# Tuning a minibinder against an Asgard cobalamin-binding domain

The target is a cobalamin B12-binding domain-containing protein from the Asgard group.

Target sequence: MSLEKVKELLVDLDIDEIQNAVNNALKSNNAQQILQTLCDGMFEVGRLYEEQEYYLPELMLAGETMEEAMKILRPKLSKSDILPKKGKIIAATVKGDMHDIGKNVFVTMVTAAGYDVIDLGKDIPGNIIAMKAKEENVDIVALSALLSNTVIEIKTVVKELAALGIRDNVKVICGGAPLNQDLASKMGADIACDDAVEGVRLCDKIMAKKAASKVVIKG

Starting minibinder: MEELEEELEEILEEAKETENYPVFAAFIQMLAAFAIDAIEKGTVNEDEVREAIKRLRRMLDSLRQ

Predicted complex (target, then binder):
Amino acid sequence: MSLEKVKELLVDLDIDEIQNAVNNALKSNNAQQILQTLCDGMFEVGRLYEEQEYYLPELMLAGETMEEAMKILRPKLSKSDILPKKGKIIAATVKGDMHDIGKNVFVTMVTAAGYDVIDLGKDIPGNIIAMKAKEENVDIVALSALLSNTVIEIKTVVKELAALGIRDNVKVICGGAPLNQDLASKMGADIACDDAVEGVRLCDKIMAKKAASKVVIKG
Amino acid sequence: MEELEEELEEILEEAKETENYPVFAAFIQMLAAFAIDAIEKGTVNEDEVREAIKRLRRMLDSLRQ
Repeated sequence: MSLEKVKELLVDLDIDEIQNAVNNALKSNNAQQILQTLCDGMFEVGRLYEEQEYYLPELMLAGETMEEAMKILRPKLSKSDILPKKGKIIAATVKGDMHDIGKNVFVTMVTAAGYDVIDLGKDIPGNIIAMKAKEENVDIVALSALLSNTVIEIKTVVKELAALGIRDNVKVICGGAPLNQDLASKMGADIACDDAVEGVRLCDKIMAKKAASKVVIKG
Repeated sequence: MEELEEELEEILEEAKETENYPVFAAFIQMLAAFAIDAIEKGTVNEDEVREAIKRLRRMLDSLRQ
């Protein structure tokens, strides 16, 4: 209940009460547990922004509410203290495509969301993307293709992942102006995404399904 | 508004490079990215963006303490 109160106050932007709630939560929880709860709350704030319930002033107040919580937690955390990462993502703009603005926004959003992100950059050959994905044991491969003639390179990446035996271990998400779900599916990708804010939700959904698939159901 | 968007991008990069308190640094990155998104969607005016920049810079400075 004390952790849920901390999350509730952050999401509700209650800057006046957040420190009291954090102090109370510390009676039965460690600083890392409270930090995880605050992280969960900040993504709920992000969801409220995406749903047009919150706007920029609410976002700034959420940041300041988080800052007030951190004043209590900082003496109990190391400066390099980190939460367990939600998952690992490799990101690249495909071969022949020099446009990386959408990829960079996506990388920022998922990094902020708590993902371990390996950004290969732009104009990356499909075999390199697949080899790096295997080497790093990633959960998600995120591809950007902004030209009609470079969309086919998504298919190359998918084929290389399969050739390395890891296609079934990773989800391939892709974005770019020429893409929709039908075209993404034709290229062998799992999901099309054209909004970096929605990209966080898709990654969270992917990771939730992966966690659920590890549950043994008694027959 | 272009100059304000550029300043938000600087805040985002500064937060990305910060090694202290990486969870709060990531939150600041998310807030800066949402501010950029709001500019591109036309849901904010210059005064709101200037205020957001001021508040985000104060949050960044707090990472050094």

All structures and binding effects here are computed, not measured.

## Variant 1

Given Val44Leu, Ser62Arg and Arg64Gln, the binder is predicted to bind far worse. In helix 3, Ser62 hydrogen-bonds to target Glu67. Arginine makes a salt bridge instead, but sits near target Lys71, where repulsion may offset the gain. Loop residue 44 still touches target Leu56, and position 64 makes no lasting contact. The starting design remains the template, the design that receives the next swaps.

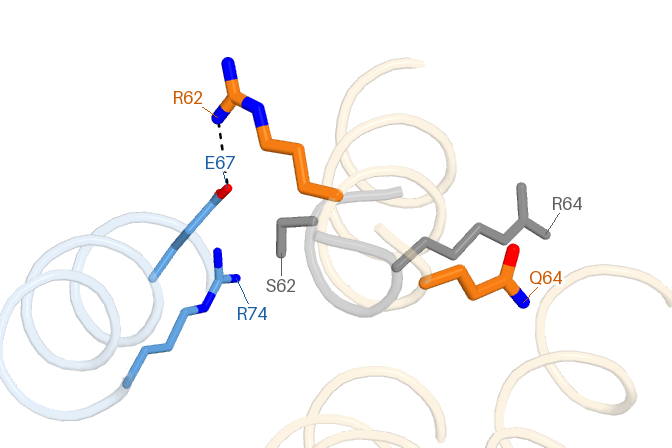
Ser62Arg and Arg64Gln, with old side chains in gray, new ones in orange, and target Glu67 and Arg74 in blue. Here and below, any dashes link polar atoms that lie close in one sampled model; some don't hold up in repeat predictions, and the text doesn't count them.

## Variant 2

The predicted affinity with Leu31Trp, Asp37Ser and Gln65Met falls far below the template's. In helix 2, Trp31 reaches beyond target Leu59 to Met42, Val45, Gly46 and Met60. However, Ser37 loses the hydrogen bond to target Tyr49, and the terminal Met65 loses a backbone bond to target Arg74. Broader contact at one position need not improve the whole interface.

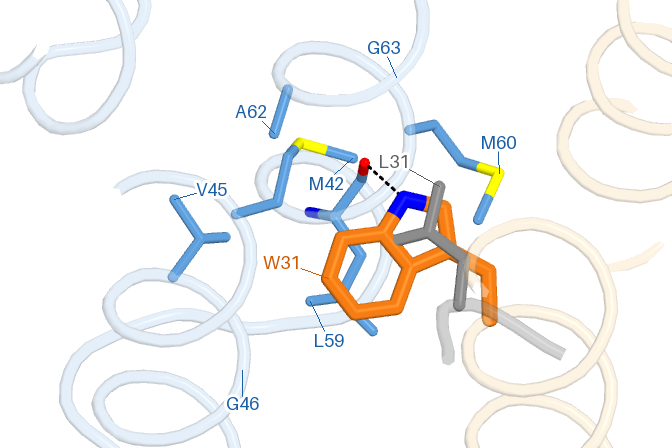
Leu31Trp among target Met42, Val45, Gly46, Leu59 and Met60.

## Variant 3

For this binder, Ala33Leu, Phe34Tyr and Asp37Met are predicted to help binding. All lie in helix 2. Leu33 reaches target Asn104 and Val105, which alanine did not. Tyr34 keeps the ring against target Gly46, Tyr49 and Leu59 and adds a hydrogen bond to Glu50. Met37 trades a hydrogen bond to target Tyr49 for nonpolar contact with Ile101. Any of these could contribute, and all three enter the template.

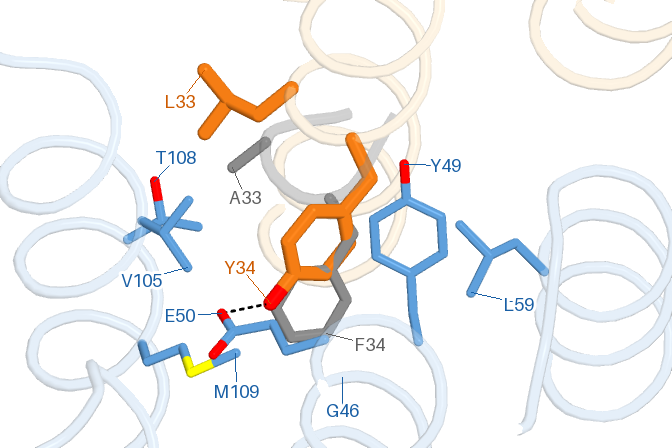
Phe34Tyr and Ala33Leu with target Gly46, Tyr49, Glu50, Leu59 and Val105.

## Variant 4

With Phe27Tyr, Leu33Phe and Arg55Ile, the binder is expected to bind much more weakly. Phe27, in helix 2, lies against target Met42, Ala62 and Met66, a greasy setting that probably suits an added hydroxyl poorly. Phe33 loses target Asn104, and Ile55 in helix 3 cannot keep arginine's salt bridge to target Glu64. The template stays.

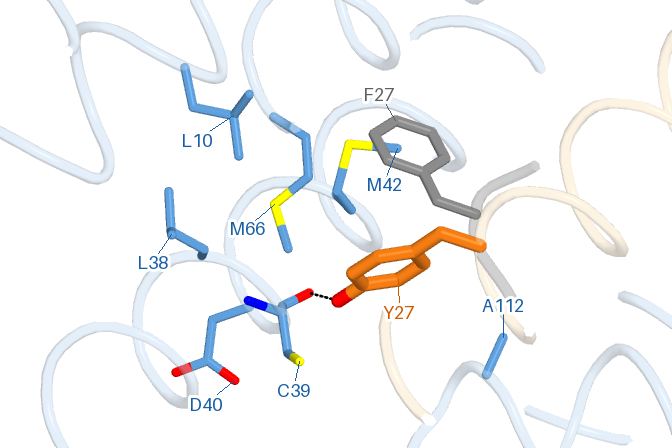
Phe27Tyr among target Cys39, Met42, Met66 and Ala112.

## Variant 5

The computed affinity with Tyr21Asp, Leu31Met and Met59Leu roughly equals the template's. Loop residue 21 exchanges packing against target Met70, Arg74 and Leu77 for a salt bridge to Arg74. Met31 adds target Met60 and Gly63, while Leu59 in helix 3 adds target Glu64 and Glu67. Gains and losses may cancel, and the variant is not kept.

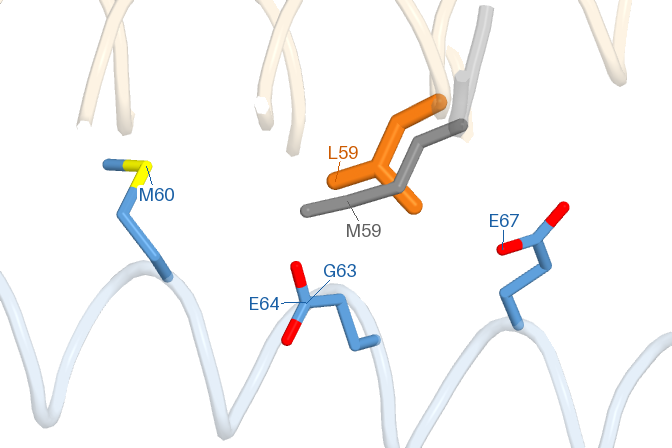
Met59Leu beside target Met60, Gly63, Glu64 and Glu67.

## Variant 6

Together, Leu33Met, Leu56Tyr and Met59Phe severely hinder predicted binding. Met33 keeps leucine's partners, Tyr56 still meets target Met60, and Phe59 spreads from target Gly63 to Glu64 and Glu67. The contacts do not readily explain the drop, though two new rings may crowd helix 3. None is carried forward.

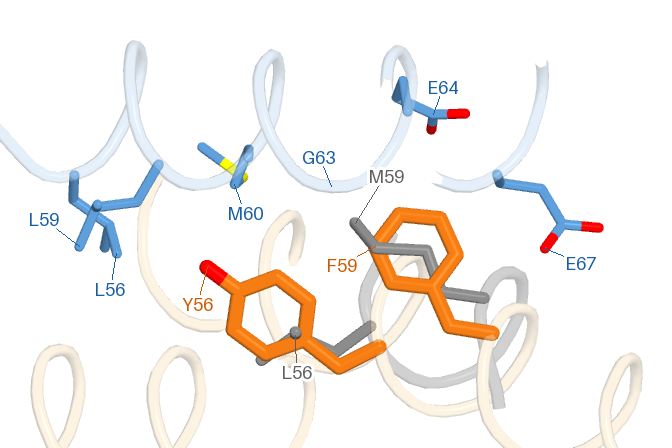
Met59Phe and Leu56Tyr facing target Met60, Gly63, Glu64 and Glu67.

## Variant 7

If the binder receives Glu19Val, Phe27Trp and Arg64Glu, it is predicted to bind worse. Val19 in the loop and Glu64 in the binder's third helix only graze target Lys79. Trp27 gains target Cys39, Phe43 and Ala112, but binder Val23 and Met30 lose target Cys39 and Met42, respectively. The larger ring may displace its neighbours. The template is unchanged.

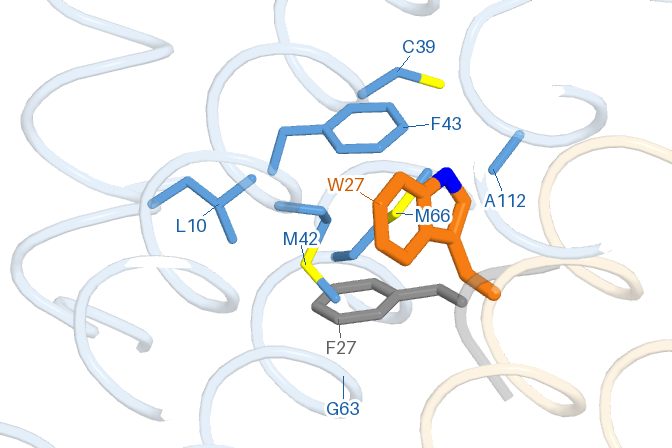
Phe27Trp among target Cys39, Met42, Phe43, Met66 and Ala112.

## Variant 8

The modelled affinity with Leu33Val, Ala35Lys and Gln65Leu trails the template's by a wide margin. No reliable bound arrangement emerges, so explanations are tentative. Valine may be too short to reach target Asn104 and Val105, and lysine puts a long, charged chain where Ala35 of helix 2 brushed target Leu56. The swaps are dropped.

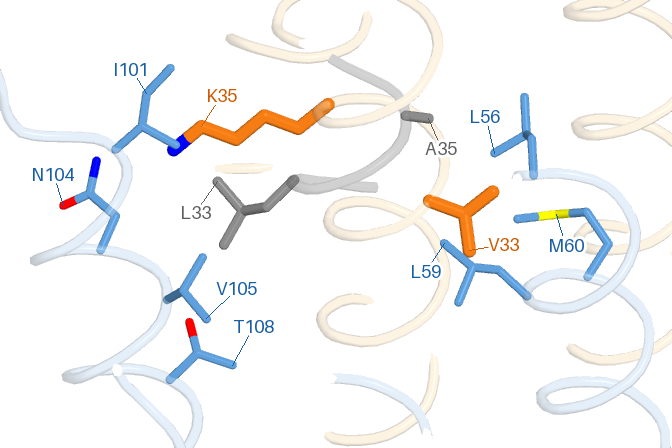
Leu33Val and Ala35Lys laid onto the template's pose, with target Leu56, Asn104 and Val105.

## Variant 9

For this binder, Phe24Leu, Ala26Val and Ala52Val are predicted to hurt binding badly. Phe24 in helix 2 covers target Met66, Glu67 and Met70, whereas leucine only skims Met70. Val26 adds target Thr108 and Thr111, and Val52 in helix 3 keeps alanine's partners. The missing ring is a plausible cause, though not an isolated one. The template stands.

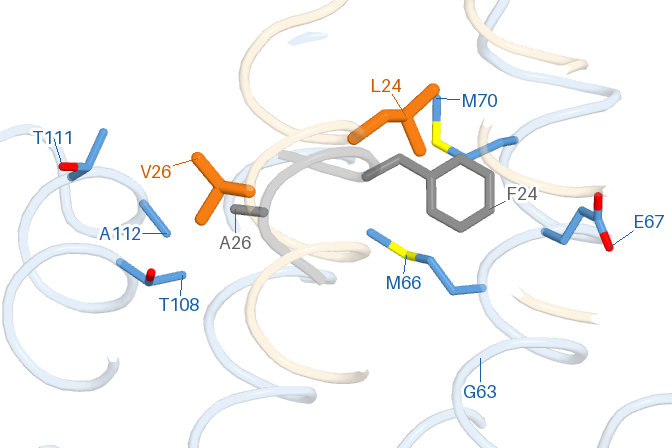
Ala26Val and Phe24Leu with target Met66, Glu67, Met70, Thr108 and Thr111.

## Variant 10

Given Ala26Glu, Tyr34Ile and Arg55Tyr, the binder is expected to bind far worse. Ile34 keeps target Tyr49 and Leu59 but loses Gly46, Val105 and the Glu50 hydrogen bond. Tyr55 forfeits the salt bridge to target Glu64, and Glu26 brings a charge against target Thr111. Each could be costly, and none is kept.

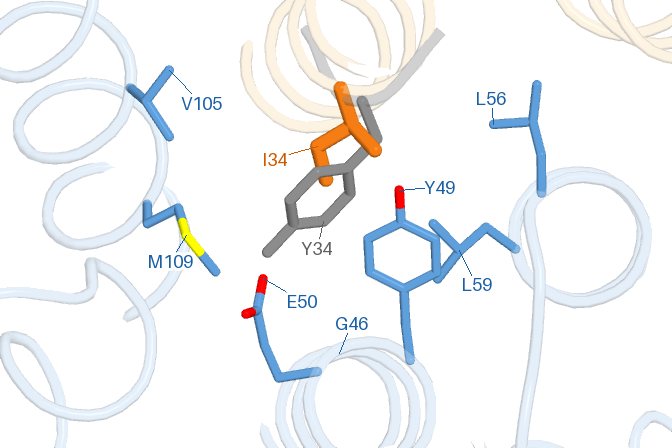
Tyr34Ile with target Gly46, Tyr49, Glu50, Leu59 and Val105.

## Variant 11

The affinity predicted for Tyr34His, Glu48Leu and Arg58Ala is far lower than the template's. Histidine is aromatic and polar, yet retains only target Tyr49 and Leu59, suggesting that tyrosine's reach matters. Positions 48 and 58 in helix 3 hardly meet the target before or after. The template stays.

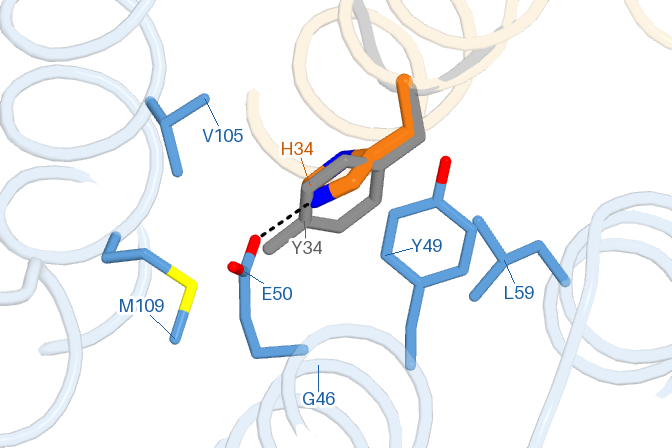
Tyr34His beside target Gly46, Tyr49, Glu50 and Leu59.

## Variant 12

In combination, Phe24Tyr, Tyr34Leu and Leu56Ile greatly weaken modelled binding. Leu34 touches target Leu59 and Met109 but abandons Gly46, Tyr49 and Glu50. Tyr24 loses target Glu67, while Ile56 stays on target Met60. Reduced coverage at position 34 is again a likely contributor, and the variant is set aside.

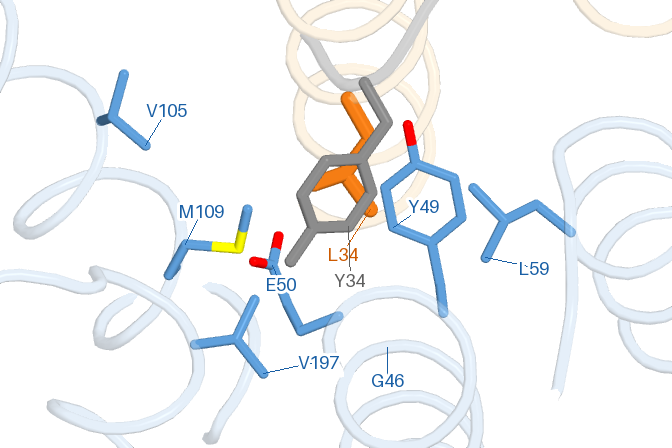
Tyr34Leu with target Tyr49, Glu50, Leu59 and Met109.

## Variant 13

With Val23Ala, Leu31Met and Leu63Ala, the binder is predicted to bind much worse. Early in helix 2, Ala23 gives up target Leu35 and Cys39 and touches Leu83 instead. Ala63 in helix 3 loses a faint contact with target Arg74. Met31 has the same partners as in variant 5, so suspicion leans toward the two shortened side chains. Nothing carries forward.

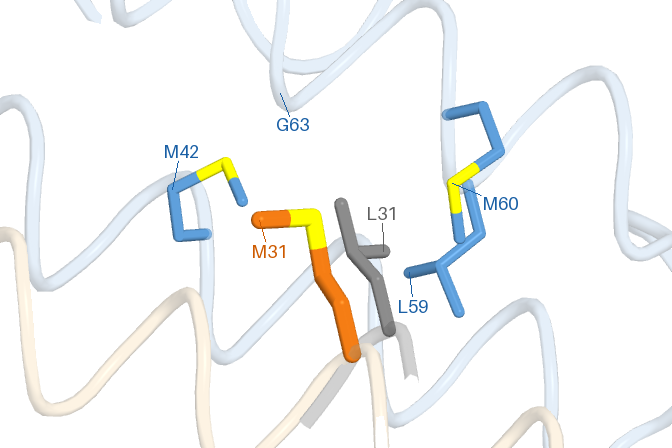
Leu31Met among target Met42, Leu59, Met60 and Gly63.

## Variant 14

The computed affinity with Leu31Met, Ala35Ile and Glu40Ser lags far behind the template's. Along helix 2, Met31 adds target Gly63, Ile35 presses on target Leu56, and Ser40 loses a marginal touch on target Ile101. Binder Ser62 also loses its hydrogen bonds to target Glu67 and Arg74, hinting that bulk at position 35 shifts how the binder sits. The template holds.

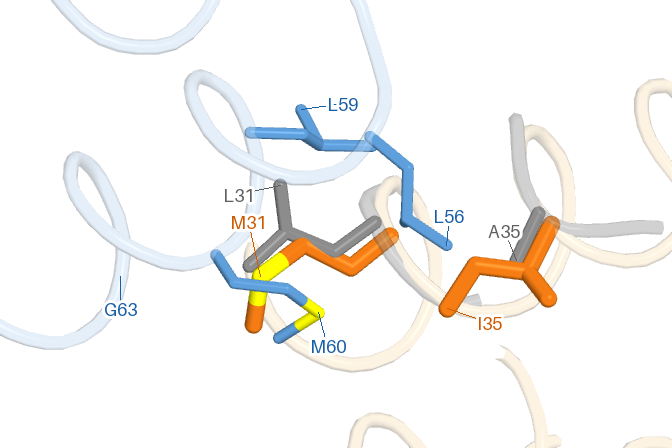
Leu31Met and Ala35Ile facing target Leu56, Leu59, Met60 and Gly63.

## Variant 15

For this binder, Tyr21Gln, Met30Gln and Tyr34Met are expected to hinder binding. Gln21 keeps only target Arg74. The polar Gln30 in helix 2 holds target Met109 but loses Met42 and Gly46. Met34 preserves target Gly46, Tyr49 and Leu59, though it cannot supply tyrosine's hydrogen bond to Glu50. Thinner packing at all three sites may explain the decline, and the template stays.

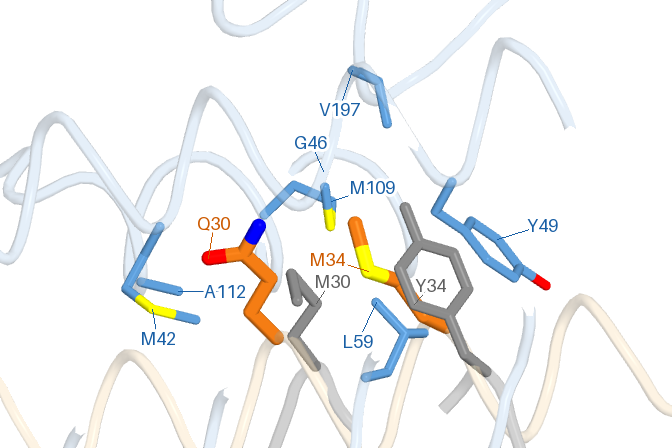
Tyr34Met and Met30Gln with target Met42, Gly46, Tyr49, Leu59 and Met109.

## Variant 16

If given Leu31Met, Met59Leu and Ser62Asn, the binder is predicted to bind worse. Met31 and Leu59 repeat their contacts from variant 5. Asn62 still hydrogen-bonds to target Glu67 but loses serine's bonds to Arg74. That loss may matter, or Tyr21Asp may have offset a cost of the shared swaps in variant 5. These swaps are not kept.

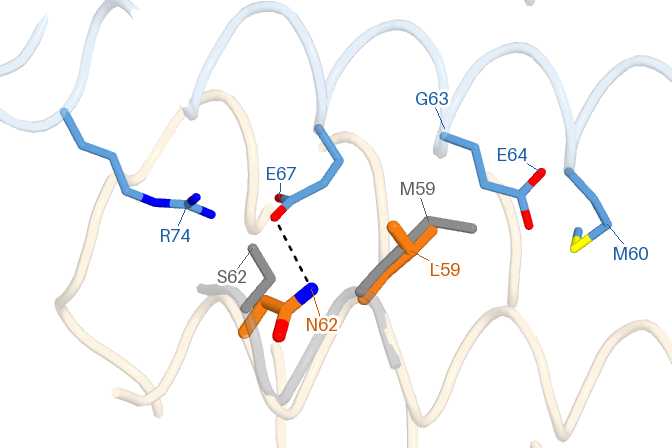
Met59Leu and Ser62Asn beside target Gly63, Glu64, Glu67 and Arg74.

## Variant 17

The predicted affinity with Leu12Tyr, Tyr21Asp and Val23Ile exceeds the template's. Tyr12 reaches from helix 1 to target Asn104, where leucine made no lasting contact. Asp21 pairs its negative charge with target Arg74. Ile23 keeps target Leu35 and trades Cys39 for Ala112, while binder Phe27 gains target Cys39, Phe43 and Ala112. The credit cannot be divided, and all three swaps join the template.

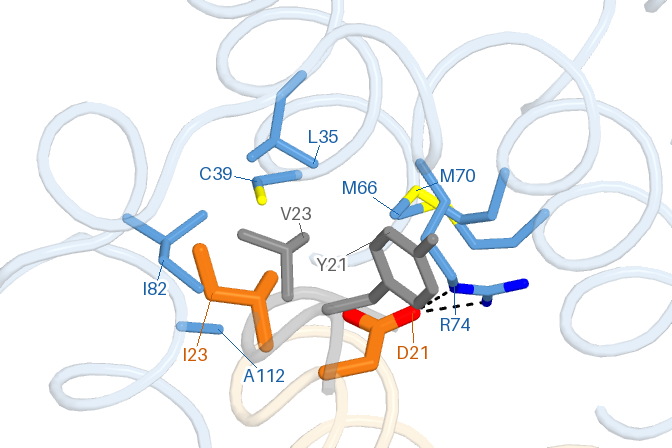
Val23Ile and Tyr21Asp with target Leu35, Cys39, Arg74 and Ala112.

## Variant 18

Together, Leu31Lys, Leu56Phe and Met59Leu sharply reduce predicted binding. Lys31 puts a charge against target Leu59 and Gly63, probably a poor trade for contact with water. Phe56 stays on target Met60, and binder Leu59 exchanges target Glu64 for Glu67. Binder Phe27 also loses target Cys39, Phe43 and Ala112. The template is retained.

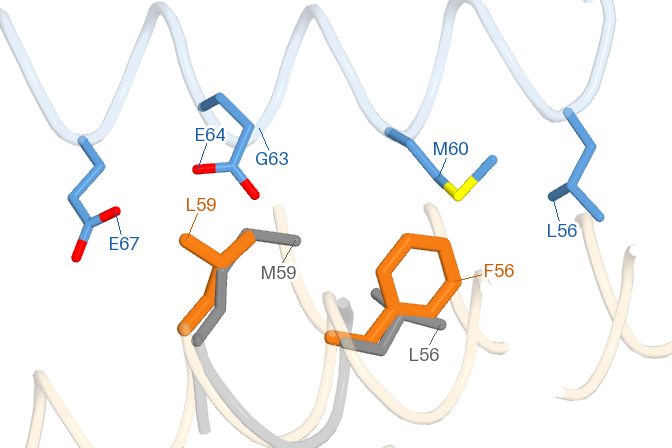
Met59Leu and Leu56Phe facing target Met60, Gly63, Glu64 and Glu67.

## The resulting design

Variant 17 is the best overall, with a confidently modelled interface and far better predicted binding than the start. It carries Leu12Tyr, Tyr21Asp, Val23Ile, Ala33Leu, Phe34Tyr and Asp37Met.

Final sequence: MEELEEELEEIYEEAKETENDPIFAAFIQMLALYAIMAIEKGTVNEDEVREAIKRLRRMLDSLRQ

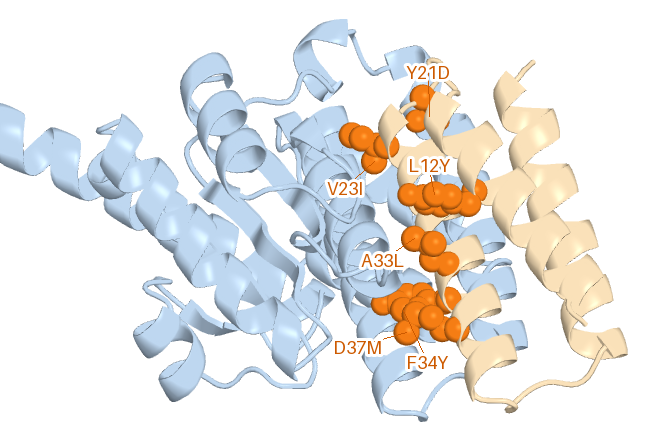
The final complex, with the target in pale blue, the binder in pale orange and side chains that differ from the start as orange spheres.

## What this target wants from a binder

Because the swaps come in groups, preferences at single positions are inferences. The predictions favor a largely hydrophobic face on helix 2. At one end, binder Ile23, Phe24 and Phe27 cover target Leu35, Cys39, Met42, Phe43 and Met66. Binder Met30 and Leu31 fill the middle, and Leu33 and Met37 reach the target patch around Ile101 and Val105. Tyrosine suits position 34, combining broad packing with a hydrogen bond to target Glu50, and every variant that replaces it fares worse.

Around that face, the predictions favor matched polar partners: Asp21 for target Arg74, Arg55 for target Glu64, and Ser62 for target Glu67. Binder Tyr12 extends the interface to target Asn104.

They disfavor designs that put charges at binder positions 26, 31 or 35, shrink 23, replace the phenylalanines at 24 or 27, or add rings at 56 or 59. Extra contact alone is a poor guide, since bulkier side chains often touch more of the target in variants predicted to bind worse.